What makes a small binder fit the long helices of ZapA

The target is the cell division protein ZapA from Paracoccaceae, and the site poses a mixed chemical problem. It is a groove along long helices, lined with leucine, isoleucine, valine, alanine and methionine, so it calls for greasy side chains that shed water. Acidic residues run along its edges, and these call for positive charge or at least for the absence of more negative charge. A binder has to satisfy both at once. The starting binder is a 63-residue minibinder: two helices joined by a short loop. All structures and all changes in affinity below come from a structure prediction model's view of each variant's interface; none is measured, and whether any of these designs really binds is unknown.

Target sequence (ZapA): MPELTLEIGGRLYEVACESGQEASLERAAALLDAEASRLTDEMGRSVEKRMLLLAGLMLGDTMMAVEQRLANAEERIRSAEERARIAEAKSAMLAANALKLESSMHHRGAQAEIDRLQTENQAAMELLSQVLAEVDALADAAERR

Starting binder sequence: SSSIGKFLSEEEKRLKKRLEKIAEFALNAGKNLRSSPFFPPEKKEELEKLIKQAKKILKKIKS

In the starting binder, the first helix lies along target residues from M63 to S91 and also reaches the helix that carries L132 and V135. The loop sits among A98, E102, I114 and Q118, and the second helix runs from Q122 and M125 towards D136 and D140. The starting binder is the first incumbent, and each mutant is compared with the incumbent of the moment.

What happens when a leucine early in the second helix becomes a tyrosine? The swap is L47->Y, and L47 rests against the target's M125.
Result: predicted affinity falls. Y47 keeps M125 and adds N121, with a hydrogen bond to it, so the listed contacts don't explain the drop. One possibility is that the larger, more polar ring suits this greasy spot less well. The incumbent stays.

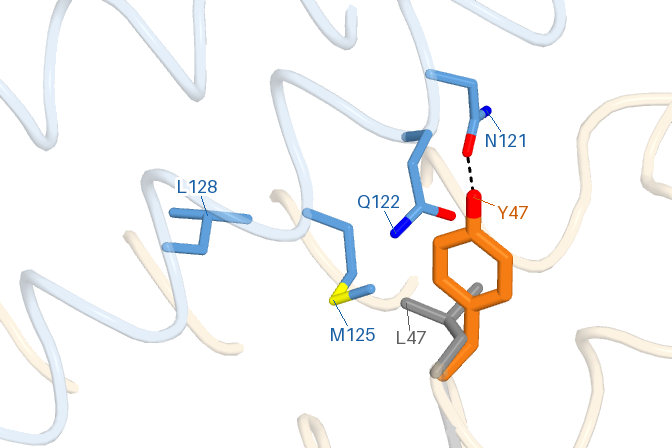
Close-up of L47->Y, with the old side chain in gray, the new one in orange and target residues N121, Q122, M125 and L128 in blue. Dashes in these pictures mark polar contacts in a single prediction; only those that persist from model to model count as bonds in the text.

Does a charged residue at the start of the second helix matter? The swap is K43->L, and K43 lies against the target's Q122 and M125.
Result: predicted affinity barely moves. L43 touches the same two residues. Lysine's long carbon chain can probably make much the same nonpolar contact, and its charge has no acidic partner here to lose. The incumbent stays.

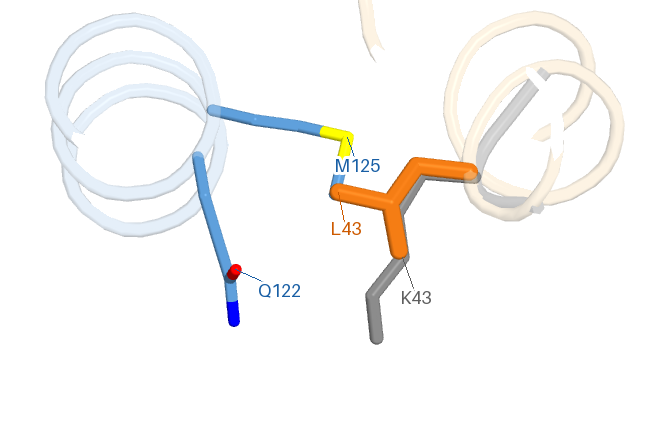
Close-up of K43->L, with target residues Q122 and M125.

Can the bare glycine in the middle of the first helix carry an acid? The swap is G30->E, and G30 has only marginal contact with the target's L128.
Result: predicted affinity falls. E30 comes near L128 and L132 but makes only slight contact with either. A negative charge beside two leucines has nothing to pair with, which is the likely cost. The incumbent stays.

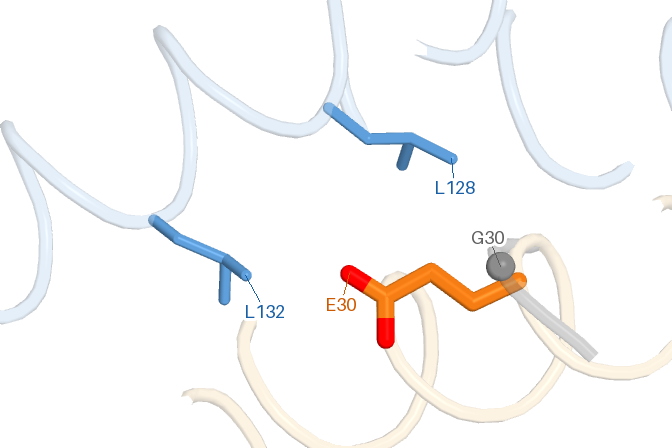
Close-up of G30->E, with target residues L128 and L132.

What does a bigger aromatic ring do in the loop? The swap is F39->W, and F39 covers the target's N121 and M125.
Result: predicted affinity rises. W39 touches the same two residues, while the binder's L33 gives up its own contacts with them. The contact list alone doesn't account for the gain, though tryptophan's larger aromatic surface may cover this patch better. The mutant becomes the incumbent, so W39 is carried forward.

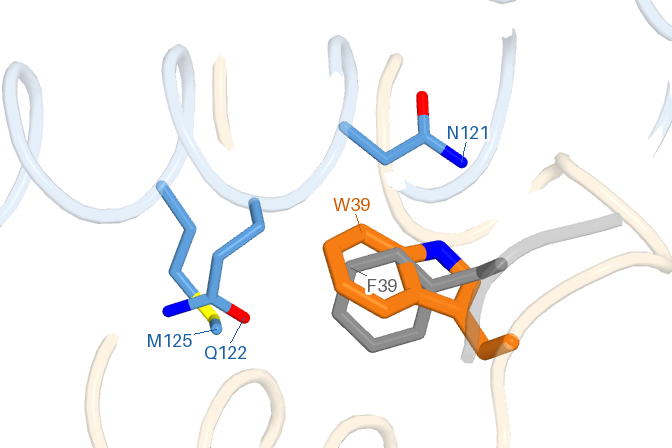
Close-up of F39->W, with target residues N121, Q122 and M125.

Is the neighboring phenylalanine replaceable by a flexible greasy chain? The swap is F38->M. F38 sits in a pocket formed by the target's A98, L101, E102, M105, I114 and L117, and its backbone hydrogen-bonds to Q118.
Result: predicted affinity falls. M38 keeps L101, E102, I114 and the backbone bond, but loses A98, M105 and L117. Methionine is nonpolar too, so the likely shortfall is the ring's bulk. The incumbent keeps F38.

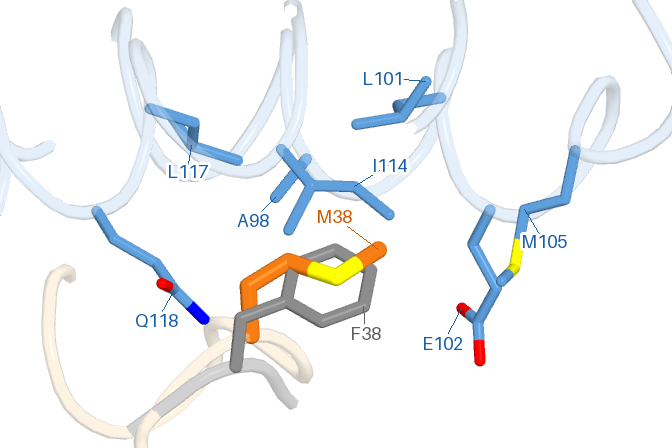
Close-up of F38->M, with target residues A98, L101, E102, M105, I114, L117 and Q118.

Does the proline that ends the loop earn its place through contact? The swap is P40->D, and P40 touches the target's Q118.
Result: predicted affinity stays about level. D40 has no steady contact with the target, which suggests that the proline's touch on Q118 contributes little. The incumbent stays.

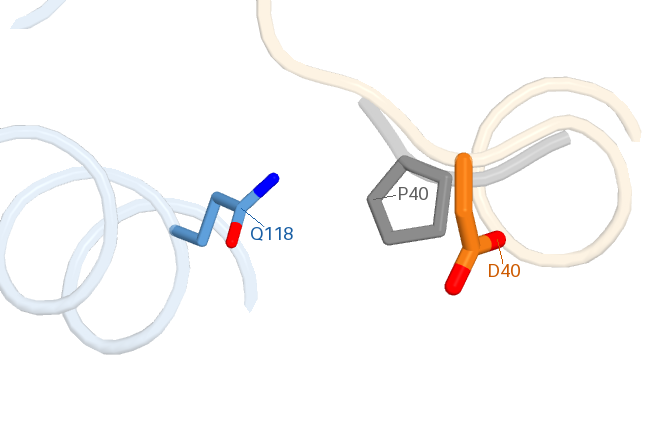
Close-up of P40->D, with target residue Q118.

How closely must the first helix fill the space near its middle? The swap is I22->V, and I22 lies against the target's A80, E81 and V135.
Result: predicted affinity is essentially unchanged. V22 meets the same three residues. Valine is only slightly smaller and just as nonpolar, so little seems to be lost. The incumbent stays.

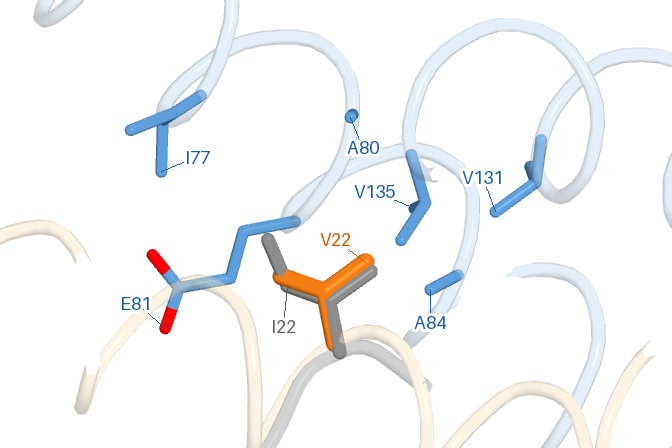
Close-up of I22->V, with target residues I77, A80, E81, A84, V131 and V135.

What if an amide late in the first helix becomes an acid? The swap is N32->D. N32 hydrogen-bonds to the target's S91 and also touches A92.
Result: predicted affinity holds steady. D32 still touches S91 but loses the hydrogen bond and the contact with A92. That bond, between uncharged groups, seems to count for little in the prediction. The incumbent stays.

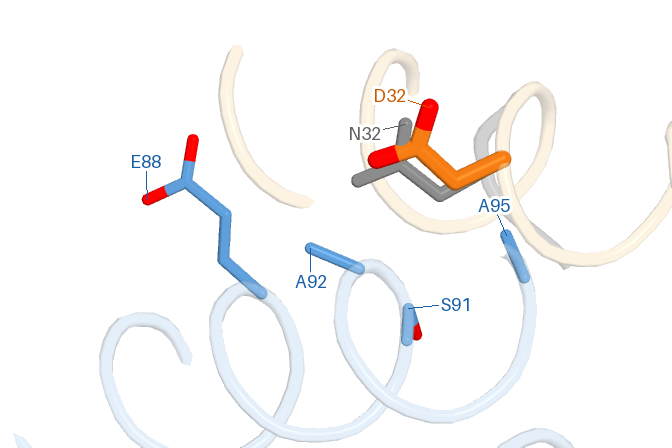
Close-up of N32->D, with target residues E88, S91, A92 and A95.

What does a very small polar residue do at position 47? The swap is L47->S, and L47 again rests on the target's M125.
Result: predicted affinity falls sharply. S47 is left with only a trace of contact with M125. Serine is too short and too polar to replace leucine's greasy surface, which is the likely reason. The incumbent keeps L47.

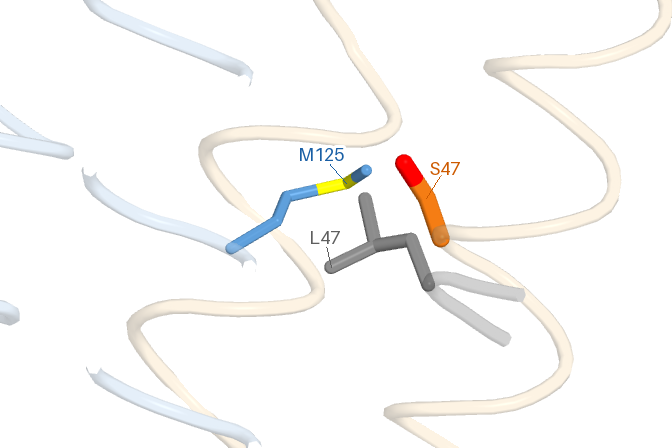
Close-up of L47->S, with target residue M125.

Can two positions on the first helix change together, one towards polar and one towards greasy? The swaps are L15->Q and G30->L. L15 touches the target's E74 and I77, and G30 only grazes L128.
Result: predicted affinity rises. Q15 keeps I77 but not E74, while L30 now rests firmly on L128. A leucine meeting a leucine is a plausible source of the gain, but the swaps come together, so neither can be given the credit. The mutant becomes the incumbent, carrying Q15 and L30 alongside W39.

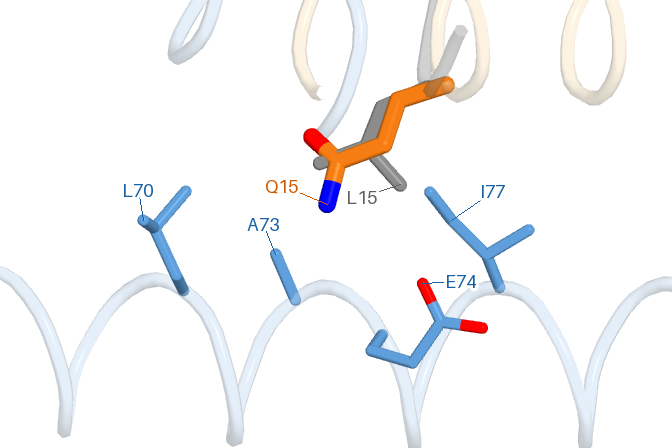
Close-up of L15->Q, with target residues L70, A73, E74 and I77.

Does the acid at position 32 fare differently in this new background? The swap is N32->D, and N32 still hydrogen-bonds to the target's S91 and touches A92.
Result: predicted affinity is about the same. D32 keeps only its contact with S91, and the backbone hydrogen bond from the binder's A29 to S91 disappears as well. As in the earlier background, these polar links seem to carry little weight. The incumbent stays.

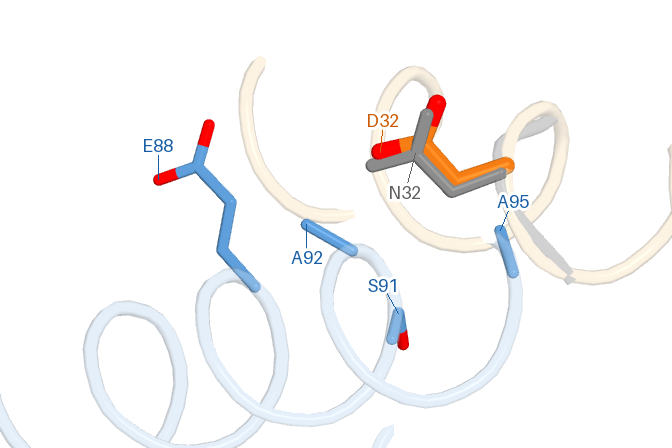
Close-up of N32->D in the newer background, with target residues E88, S91, A92 and A95.

Does the kind of positive charge matter near the end of the second helix? The swap is K60->R, and K60 forms salt bridges with the target's D136 and D140.
Result: predicted affinity shows no real change. R60 has salt bridges with D136 and E143, plus a hydrogen bond to the backbone of D136. One acidic partner is traded for another and the positive charge remains, which fits the level outcome. The incumbent stays.

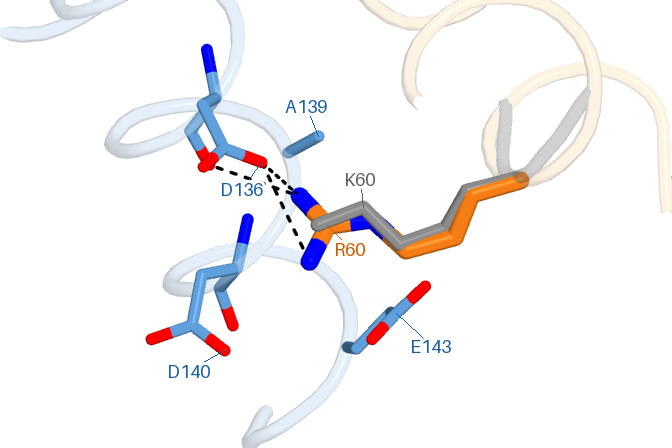
Close-up of K60->R, with the old binder laid onto the new pose and target residues D136, A139, D140 and E143.

How much freedom is there where the first helix runs out? The swaps are L33->I and S35->D. L33 touches the target's S91, L94, N121, A124 and M125, while S35 has slight contact with A95.
Result: predicted affinity drops steeply. I33 keeps N121, A124 and M125 but loses S91 and L94, and D35 has no steady contact. The lost greasy contact and the added negative charge could each contribute, and this mutant can't separate them. The incumbent stays.

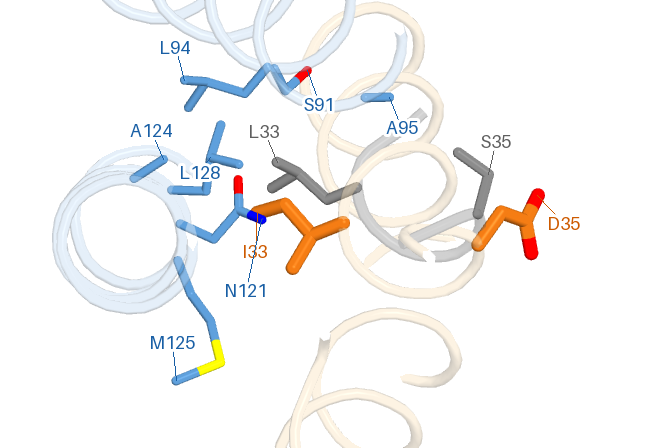
Close-up of L33->I and S35->D, with target residues S91, L94, A95, N121, A124, M125 and L128.

Is there room for a large ring at a small alanine of the first helix? The swap is A23->Y, and A23 makes only slight contact with the target's V135.
Result: predicted affinity falls. Y23 gains contact with L132 and V135 and a hydrogen bond to the backbone of L132, yet L33 loses L94 and I61 loses A139. The ring may simply be too bulky here, at the expense of contacts elsewhere. The incumbent stays.

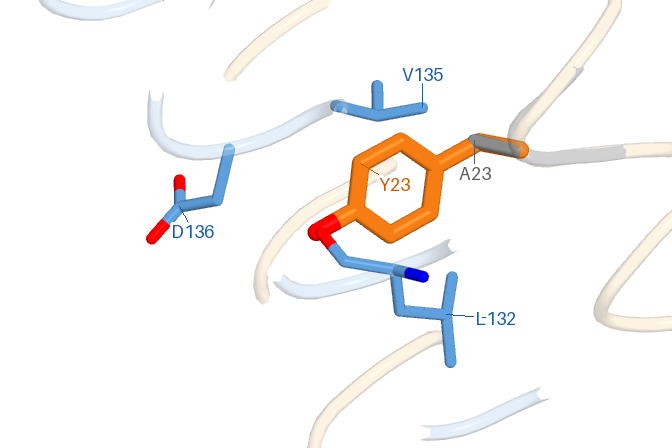
Close-up of A23->Y, with target residues L132, V135 and D136.

What if a phenylalanine facing charged residues becomes a lysine? The swap is F25->K, and F25 lies against the target's R85 and E88.
Result: predicted affinity rises. K25 drops R85 but stays on E88 and forms a salt bridge with it. Opposite charges meeting is the likely benefit, where a ring has no charge to offer. The mutant becomes the incumbent, adding K25.

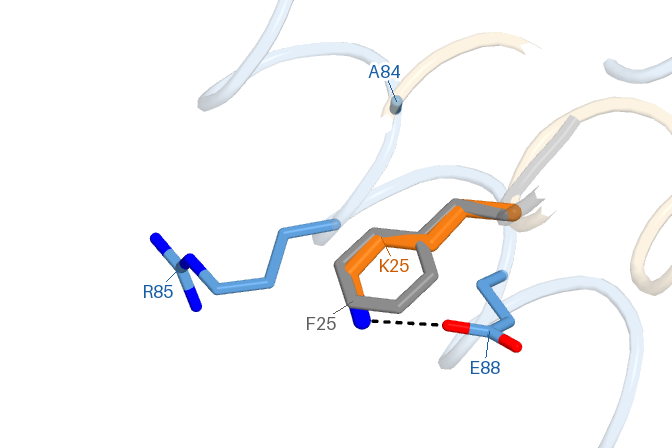
Close-up of F25->K, with target residues A84, R85 and E88.

Can a greasy residue in the second helix turn polar? The swap is I57->N, and I57 touches the target's L132 and D136.
Result: predicted affinity stays roughly where it was. N57 gives up both of those contacts for a hydrogen bond to the backbone of L132. The new bond may offset the lost nonpolar contact. The incumbent stays.

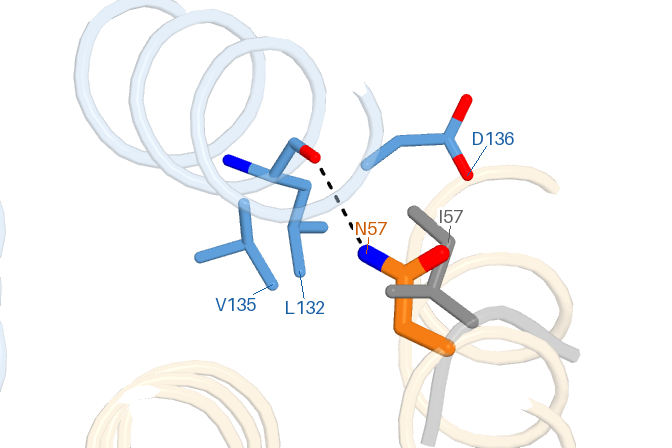
Close-up of I57->N, with target residues L132, V135 and D136.

The best design overall is therefore the incumbent carrying F39->W, L15->Q, G30->L and F25->K, and its predicted affinity is far above that of the starting binder.

Final binder sequence: SSSIGKFLSEEEKRQKKRLEKIAEKALNALKNLRSSPFWPPEKKEELEKLIKQAKKILKKIKS

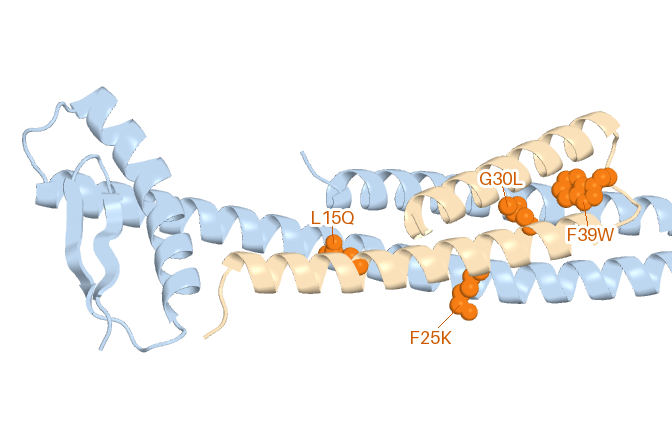
The whole final complex, with the target in pale blue, the binder in pale orange and the side chains that differ from the start shown as orange spheres.

What does this target want from a binder? The predictions favor a greasy core around M125, with leucine at position 47, where both tyrosine and serine do worse, and tryptophan at 39. They favor a full phenylalanine at 38, in the pocket lined by L101, I114 and L117. Leucine at 33 looks worth keeping, though its only test also changes S35. At position 30, beside L128, an acid does worse; leucine appears in an improved pair, so its own share is unproven, as is that of glutamine at 15.

Along the acidic edge, the predictions favor lysine at 25 to meet E88, and either lysine or arginine at 60 to meet D136 and its acidic neighbors. Positions 22, 32, 40, 43 and 57 tolerate the single swaps tried there, so they offer room to adjust other properties. What to avoid is an acid set against leucines, a short polar residue over M125, and a bulky ring at position 23. A new contact or hydrogen bond is no guarantee either: the tyrosines at 47 and 23 both gain them, and both are predicted to bind less well.